Mutating a nanobody against a killifish CARD protein

The starting design was a 113-residue nanobody (VHH), modelled against a largely helical surface of a CARD domain-containing protein from Fundulus heteroclitus. All structures here were generated by computer, and the effects on binding were predicted from them rather than measured.

Target sequence, possibly one domain of the protein: ITRVSADEQLREHRTKIIDGISEPVLKSLLDKLLEIEVLSDAEREEIEKEKTRGDKARVLVDMVRRKGNDASSDMIHLLTELDPFFSEHLGLM

Starting nanobody: QVQLVESGGGLVQPGRSLRLSCAASGYIDRYYAWAWYRQAPGKQRELVASITVDDITKYADSVKGRFTISRDNGKNTVYLQMNSLKPEDTAVYYCNVGARRYWGQGTQVTVSS

Residues are numbered sequentially along each chain, not by an antibody scheme. In the nanobody's CDR1, Y31 lay against target K32, while A33 touched target E81 and P84 and hydrogen-bonded to E81 through its backbone. Framework L47 covered target P84, F85 and E88. In CDR2, S50 met target P84 and F85, T52 met L82 and P84, and K58 lay along F85 and formed a salt bridge with D83. In CDR3, A99 and R100 reached target T80 and M93, respectively.

Every mutation below was in the nanobody, and each variant was built on and compared with the incumbent, the best design so far.

1. D54→P + G98→V was expected to hurt binding badly. D54 in CDR2 had only grazed target S28, and G98 in CDR3 had grazed target E81. The variant could not be placed reliably on the target. Both mutations restrict the backbone, which may have mattered more than those faint contacts.

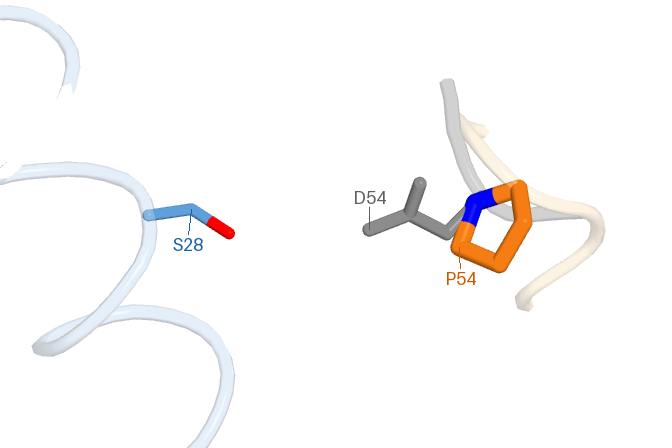
D54→P near target S28, overlaid on the earlier pose, with the old side chain gray, the new one orange and target residues blue. Only one of the repeated predictions is pictured each time, with dashes for its possible hydrogen bonds; only those that persist from model to model count as bonds in the text.

2. G98→K alone was expected to hurt greatly. The lysine reached target E81 but formed no salt bridge, and binder A33 lost its hydrogen bond and side contact with that glutamate. Binder T52 left target P84, and binder D29 came near the like-charged target E35. New contacts from binder Y31 and Y32 to target D31 and K32 evidently did not compensate.

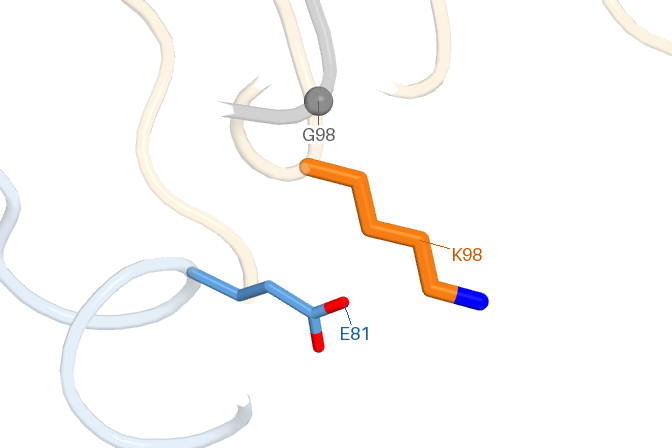
G98→K beside target E81.

3. For S50→W + T52→Y + Y59→R + R100→W, the expectation was serious harm. Binder S50 and T52 had fitted closely around target P84, Y59 had brushed F85, and R100 had touched M93. No dependable pose emerged. Aromatic rings at 50 and 52 may have crowded a snug site, though the four mutations could not be separated.

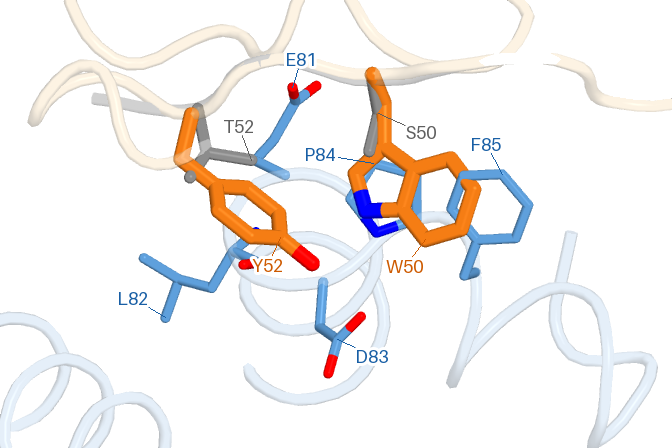
T52→Y and S50→W overlaid on the earlier pose, near target L82, D83, P84 and F85.

4. Y31→K + K58→W was expected to hurt severely, and its placement was uncertain. The first mutation put a positive charge where tyrosine had rested against target K32, and the second removed the charge paired with target D83. Repulsion or the added bulk of tryptophan could have been responsible.

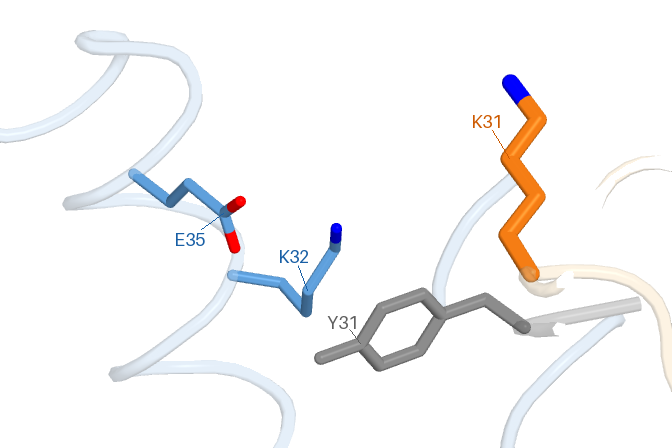
Y31→K overlaid on the earlier pose, near target K32 and E35.

5. T52→Q + K58→H + G98→R + A99→T was expected to help, and became the incumbent. Binder R98 formed a salt bridge with target E81, which glycine had hardly reached. T99 kept alanine's contact with target T80 and added hydrogen bonds to it and to the backbone at T80 and E81. Q52 traded target L82 and P84 for a hydrogen bond to D83, while H58 stayed against F85 without lysine's salt bridge.

Elsewhere, binder R100 left target M93, and the shifts around binder D29, Y31, Y32 and A33 echoed variant 2, so they were unlikely to explain the difference. The new polar pairings plausibly did, although no single mutation could take the credit.

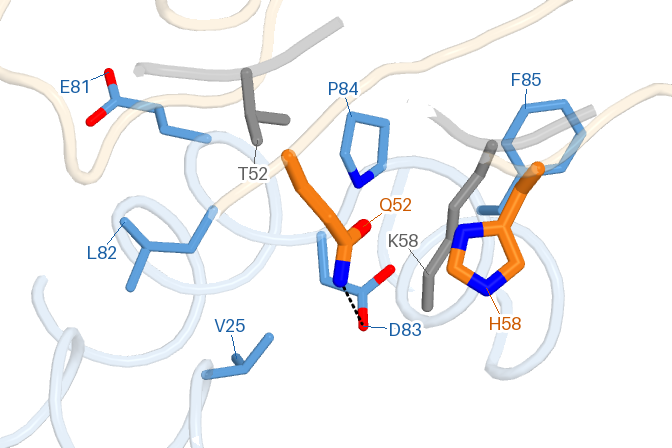
T52→Q and K58→H with target V25, L82, D83, P84 and F85.

6. With A33→P + Y59→I, binding was expected to be hurt considerably. In the incumbent, binder A33 touched target P84 and shared a backbone-to-backbone hydrogen bond with E81, whereas Y59 only skimmed F85. The variant found no convincing position. Proline lacks an amide hydrogen and constrains its loop, making it the likelier suspect.

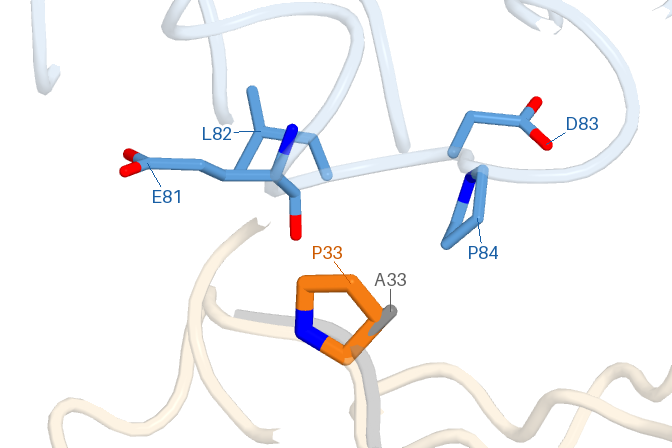
A33→P overlaid on the earlier pose, near target E81 to P84.

7. Y31→A + Y59→N was expected to help and took over as incumbent. Binder Y31 had lain across target S28, D31 and K32, hydrogen-bonding to D31, and alanine kept only faint contacts nearby. N59, like the tyrosine before it, just skimmed target F85. However, binder Y32 gained contact with target L82, and binder D29 no longer sat close to target E35. Removing a ring may have let CDR1 settle better, though neither mutation was tested alone.

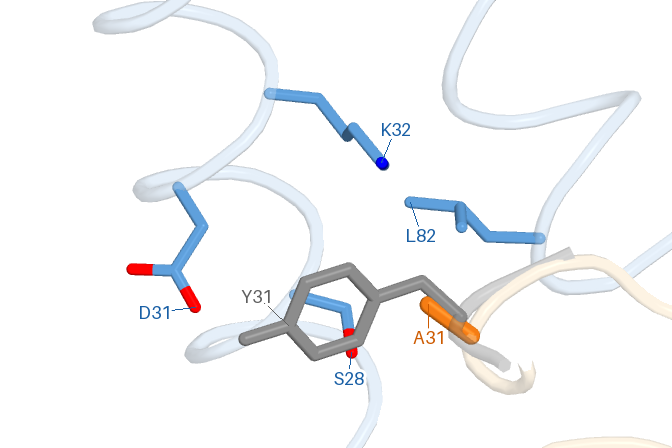
Y31→A with target S28, D31, K32 and L82.

8. A33→I + D54→L + T99→L + R100→T was expected to hurt sharply. Binder T99 had been hydrogen-bonded to target T80 and R100 to target H77, while D54 rested against target P24. No trustworthy complex was obtained. Leucine cannot replace threonine's hydroxyl, and isoleucine may have been too large for alanine's place beside target P84.

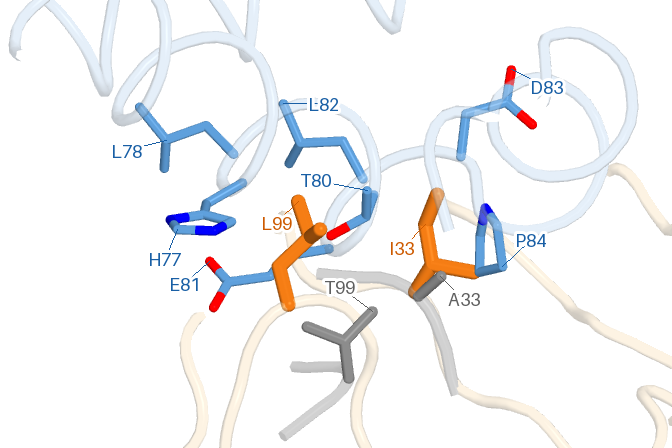
T99→L and A33→I overlaid on the earlier pose, near target H77, T80, E81 and P84.

9. The set A31→V + Y32→F + T99→N + R100→P was expected to do major harm, and left the pose unresolved. Binder A31 had made only light contacts, but Y32 had spanned target K32, E81 and L82. The CDR3 mutations replaced the hydrogen-bond partners of target T80 and H77. With both loops altered, the cause remained open.

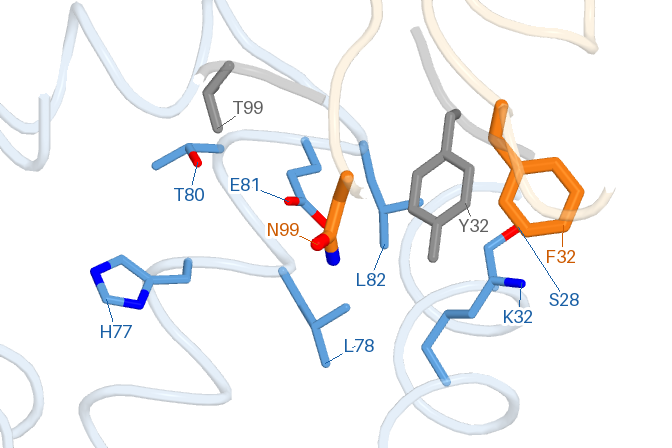
Y32→F and T99→N overlaid on the earlier pose, near target K32, T80, E81 and L82.

10. R98→H by itself was expected to hurt substantially. Histidine still touched target E81, but the salt bridge was gone, as might be expected of a shorter and mostly neutral side chain. Together with the lysine in variant 2, this suggested that position 98 needed an actual ion pair, which arginine's long reach and broad charged tip could supply.

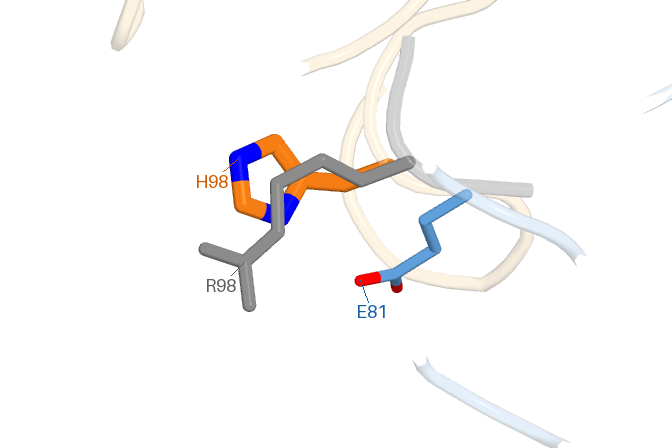
R98→H beside target E81.

11. Y32→R + N59→V was expected to hurt heavily, with no reliable binding mode. Binder N59 had been marginal at target F85, whereas Y32 had lain against target K32, E81 and L82. Arginine might have suited the glutamate, but it probably matched the lysine and leucine less well than a neutral ring.

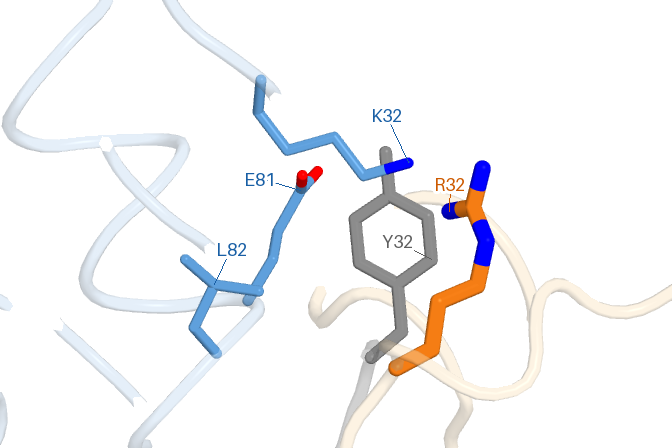
Y32→R overlaid on the earlier pose, near target K32, E81 and L82.

12. A steep loss was expected from D29→K + S50→W + N59→I + R98→Y. The incumbent had salt bridges from binder D29 to target K32 and from binder R98 to target E81. This variant removed the charges needed for both and added bulk beside target F85. It could not be positioned with confidence, and any of those changes might explain why.

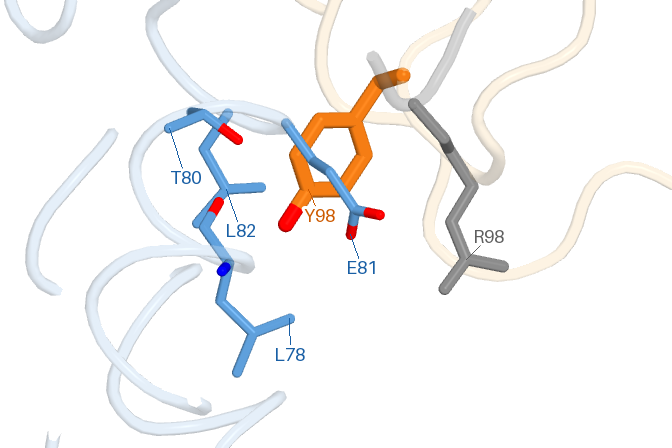
R98→Y overlaid on the earlier pose, near target L78, T80, E81 and L82.

13. A31→K + A33→W was expected to hurt markedly, and gave no credible pose. Lysine again brought a positive charge toward target K32, which binder A31 had lightly touched. Tryptophan probably needed more room than existed at position 33, where the two backbones were close enough to hydrogen-bond.

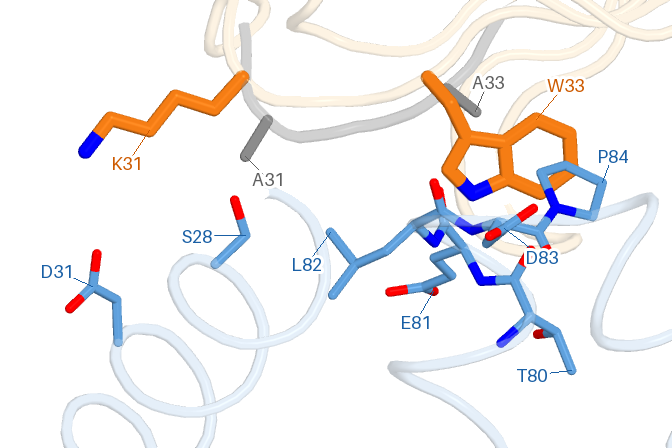
A33→W and A31→K overlaid on the earlier pose, near target S28, D31, E81 and P84.

14. The single mutation Q52→Y was expected to hurt a great deal. Binder Q52 had lain against target D83 and hydrogen-bonded to it, and with tyrosine the complex could no longer be modelled reliably. A rigid ring probably could not fit where threonine and the flexible glutamine had, which may also have contributed to variant 3.

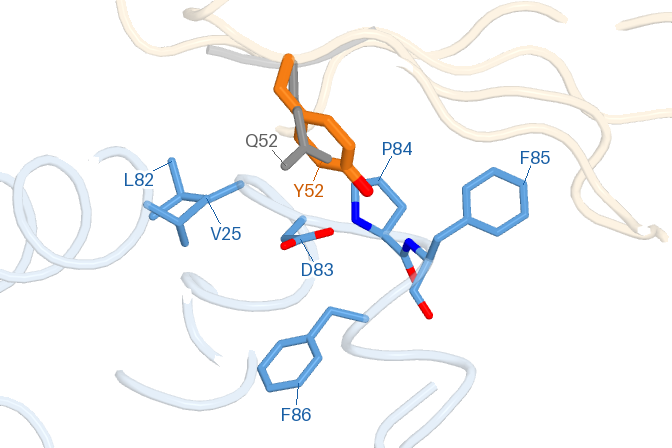
Q52→Y overlaid on the earlier pose, near target V25, D83, P84 and F85.

15. Y32→S + Q52→E + N59→Y + T99→A was expected to hurt badly, and its orientation was undetermined. Serine removed the ring lying against target K32 and L82, glutamate set a negative charge beside target D83, and alanine dropped the hydroxyl near target T80. The residues restored at 59 and 99 had been tolerated in the starting design, but in a different context.

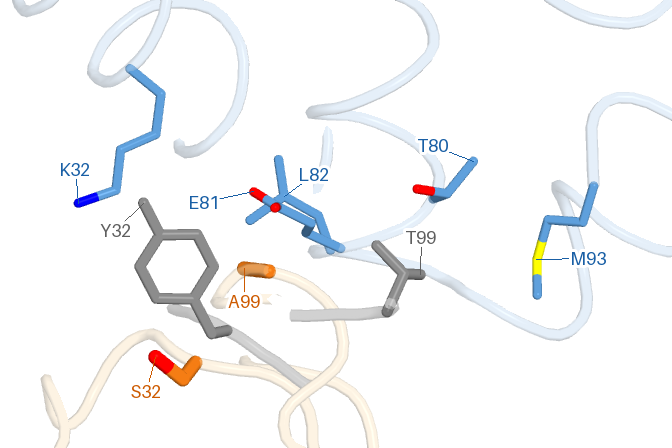
T99→A and Y32→S overlaid on the earlier pose, near target K32, T80, E81 and L82.

16. For A33→P + S50→A, the expected harm was large. Binder P33 still met target P84 but lacked the backbone hydrogen bond to E81, and A50 lost serine's contact with target F85. Binder Q52 also separated from target D83, and binder V53 from target P24. Two modest changes in size thus seemed to loosen much of CDR2, though their shares were unclear.

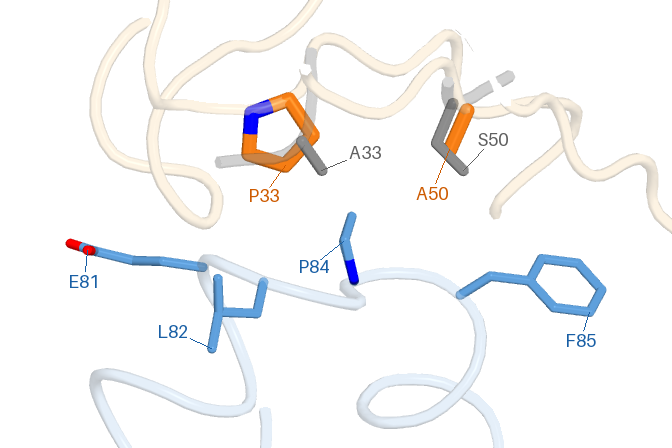
A33→P and S50→A with target E81, L82, P84 and F85.

17. A31→Q + A33→L + S50→N + N59→F was expected to hurt severely. All four mutations enlarged a side chain: binder position 31 faced target S28 and K32, and the others bordered target P84 or F85. No firm pose resulted. Crowding at the closely fitted positions 33 and 50 was a plausible cause.

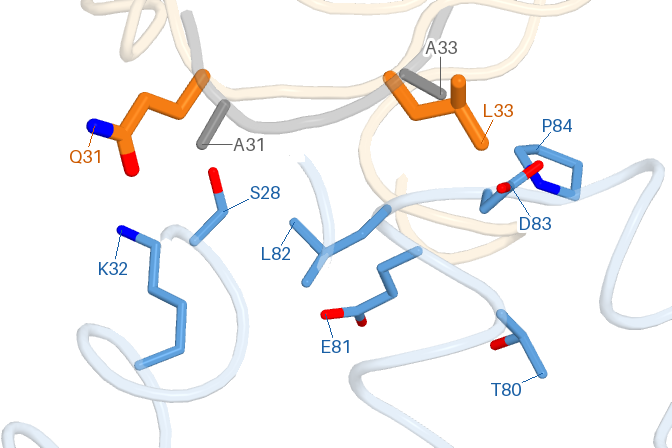
A33→L and A31→Q overlaid on the earlier pose, near target S28, K32, E81 and P84.

18. A31→Q alone was expected to help, and became the incumbent. Where alanine had only brushed the surface, glutamine hydrogen-bonded to target S28 and D31 and lay against S28 and K32. A neutral amide, able to donate and accept hydrogen bonds, seemed well suited to this patch of mixed charge. The trouble in variant 17 therefore probably came from the accompanying mutations.

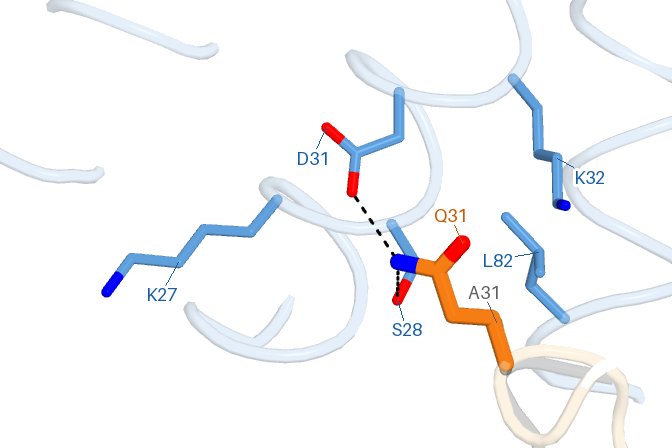
A31→Q with target K27, S28, D31, K32 and L82.

Variant 18 was the best design overall. It carried Y31→Q + T52→Q + K58→H + Y59→N + G98→R + A99→T, had a confidently modelled interface, and was predicted to bind far better than the start.

Final nanobody: QVQLVESGGGLVQPGRSLRLSCAASGYIDRQYAWAWYRQAPGKQRELVASIQVDDITHNADSVKGRFTISRDNGKNTVYLQMNSLKPEDTAVYYCNVRTRRYWGQGTQVTVSS

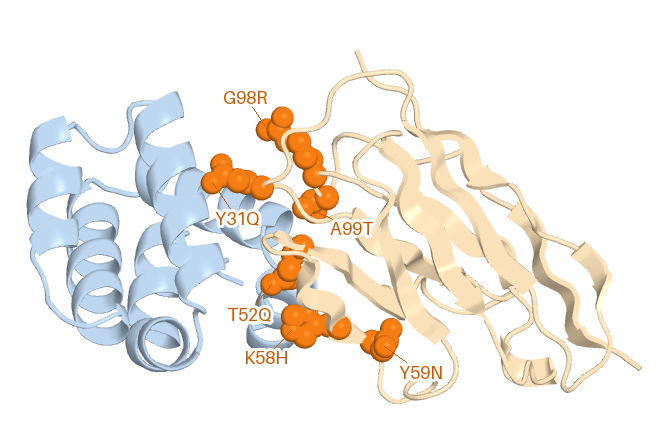
The final complex, with the target pale blue, the binder pale orange and side chains that differ from the start shown as orange spheres.

For this target, the predictions favored a close fit along T80 to F85, secured by polar contacts. The clearest preferences, each backed by a single-mutation comparison, were arginine at binder position 98 for target E81, glutamine at 31 for target S28 and D31, and glutamine over tyrosine at 52 beside target D83.

Evidence from combined mutations and contacts also favored threonine at binder position 99 for target T80, tyrosine at 32 across target K32, E81 and L82, and aspartate at 29 for target K32. Small residues, binder A33 and S50, suited the tight space around target P84. Binder L47, H58 and A60 covered target F85, while V53 and D54 met target P24.

The predictions argued against lysine or histidine at binder position 98 and tyrosine at 52. More tentatively, they disfavored proline at 33, bulk at 33 or 50, and like charges facing target K32 or D83.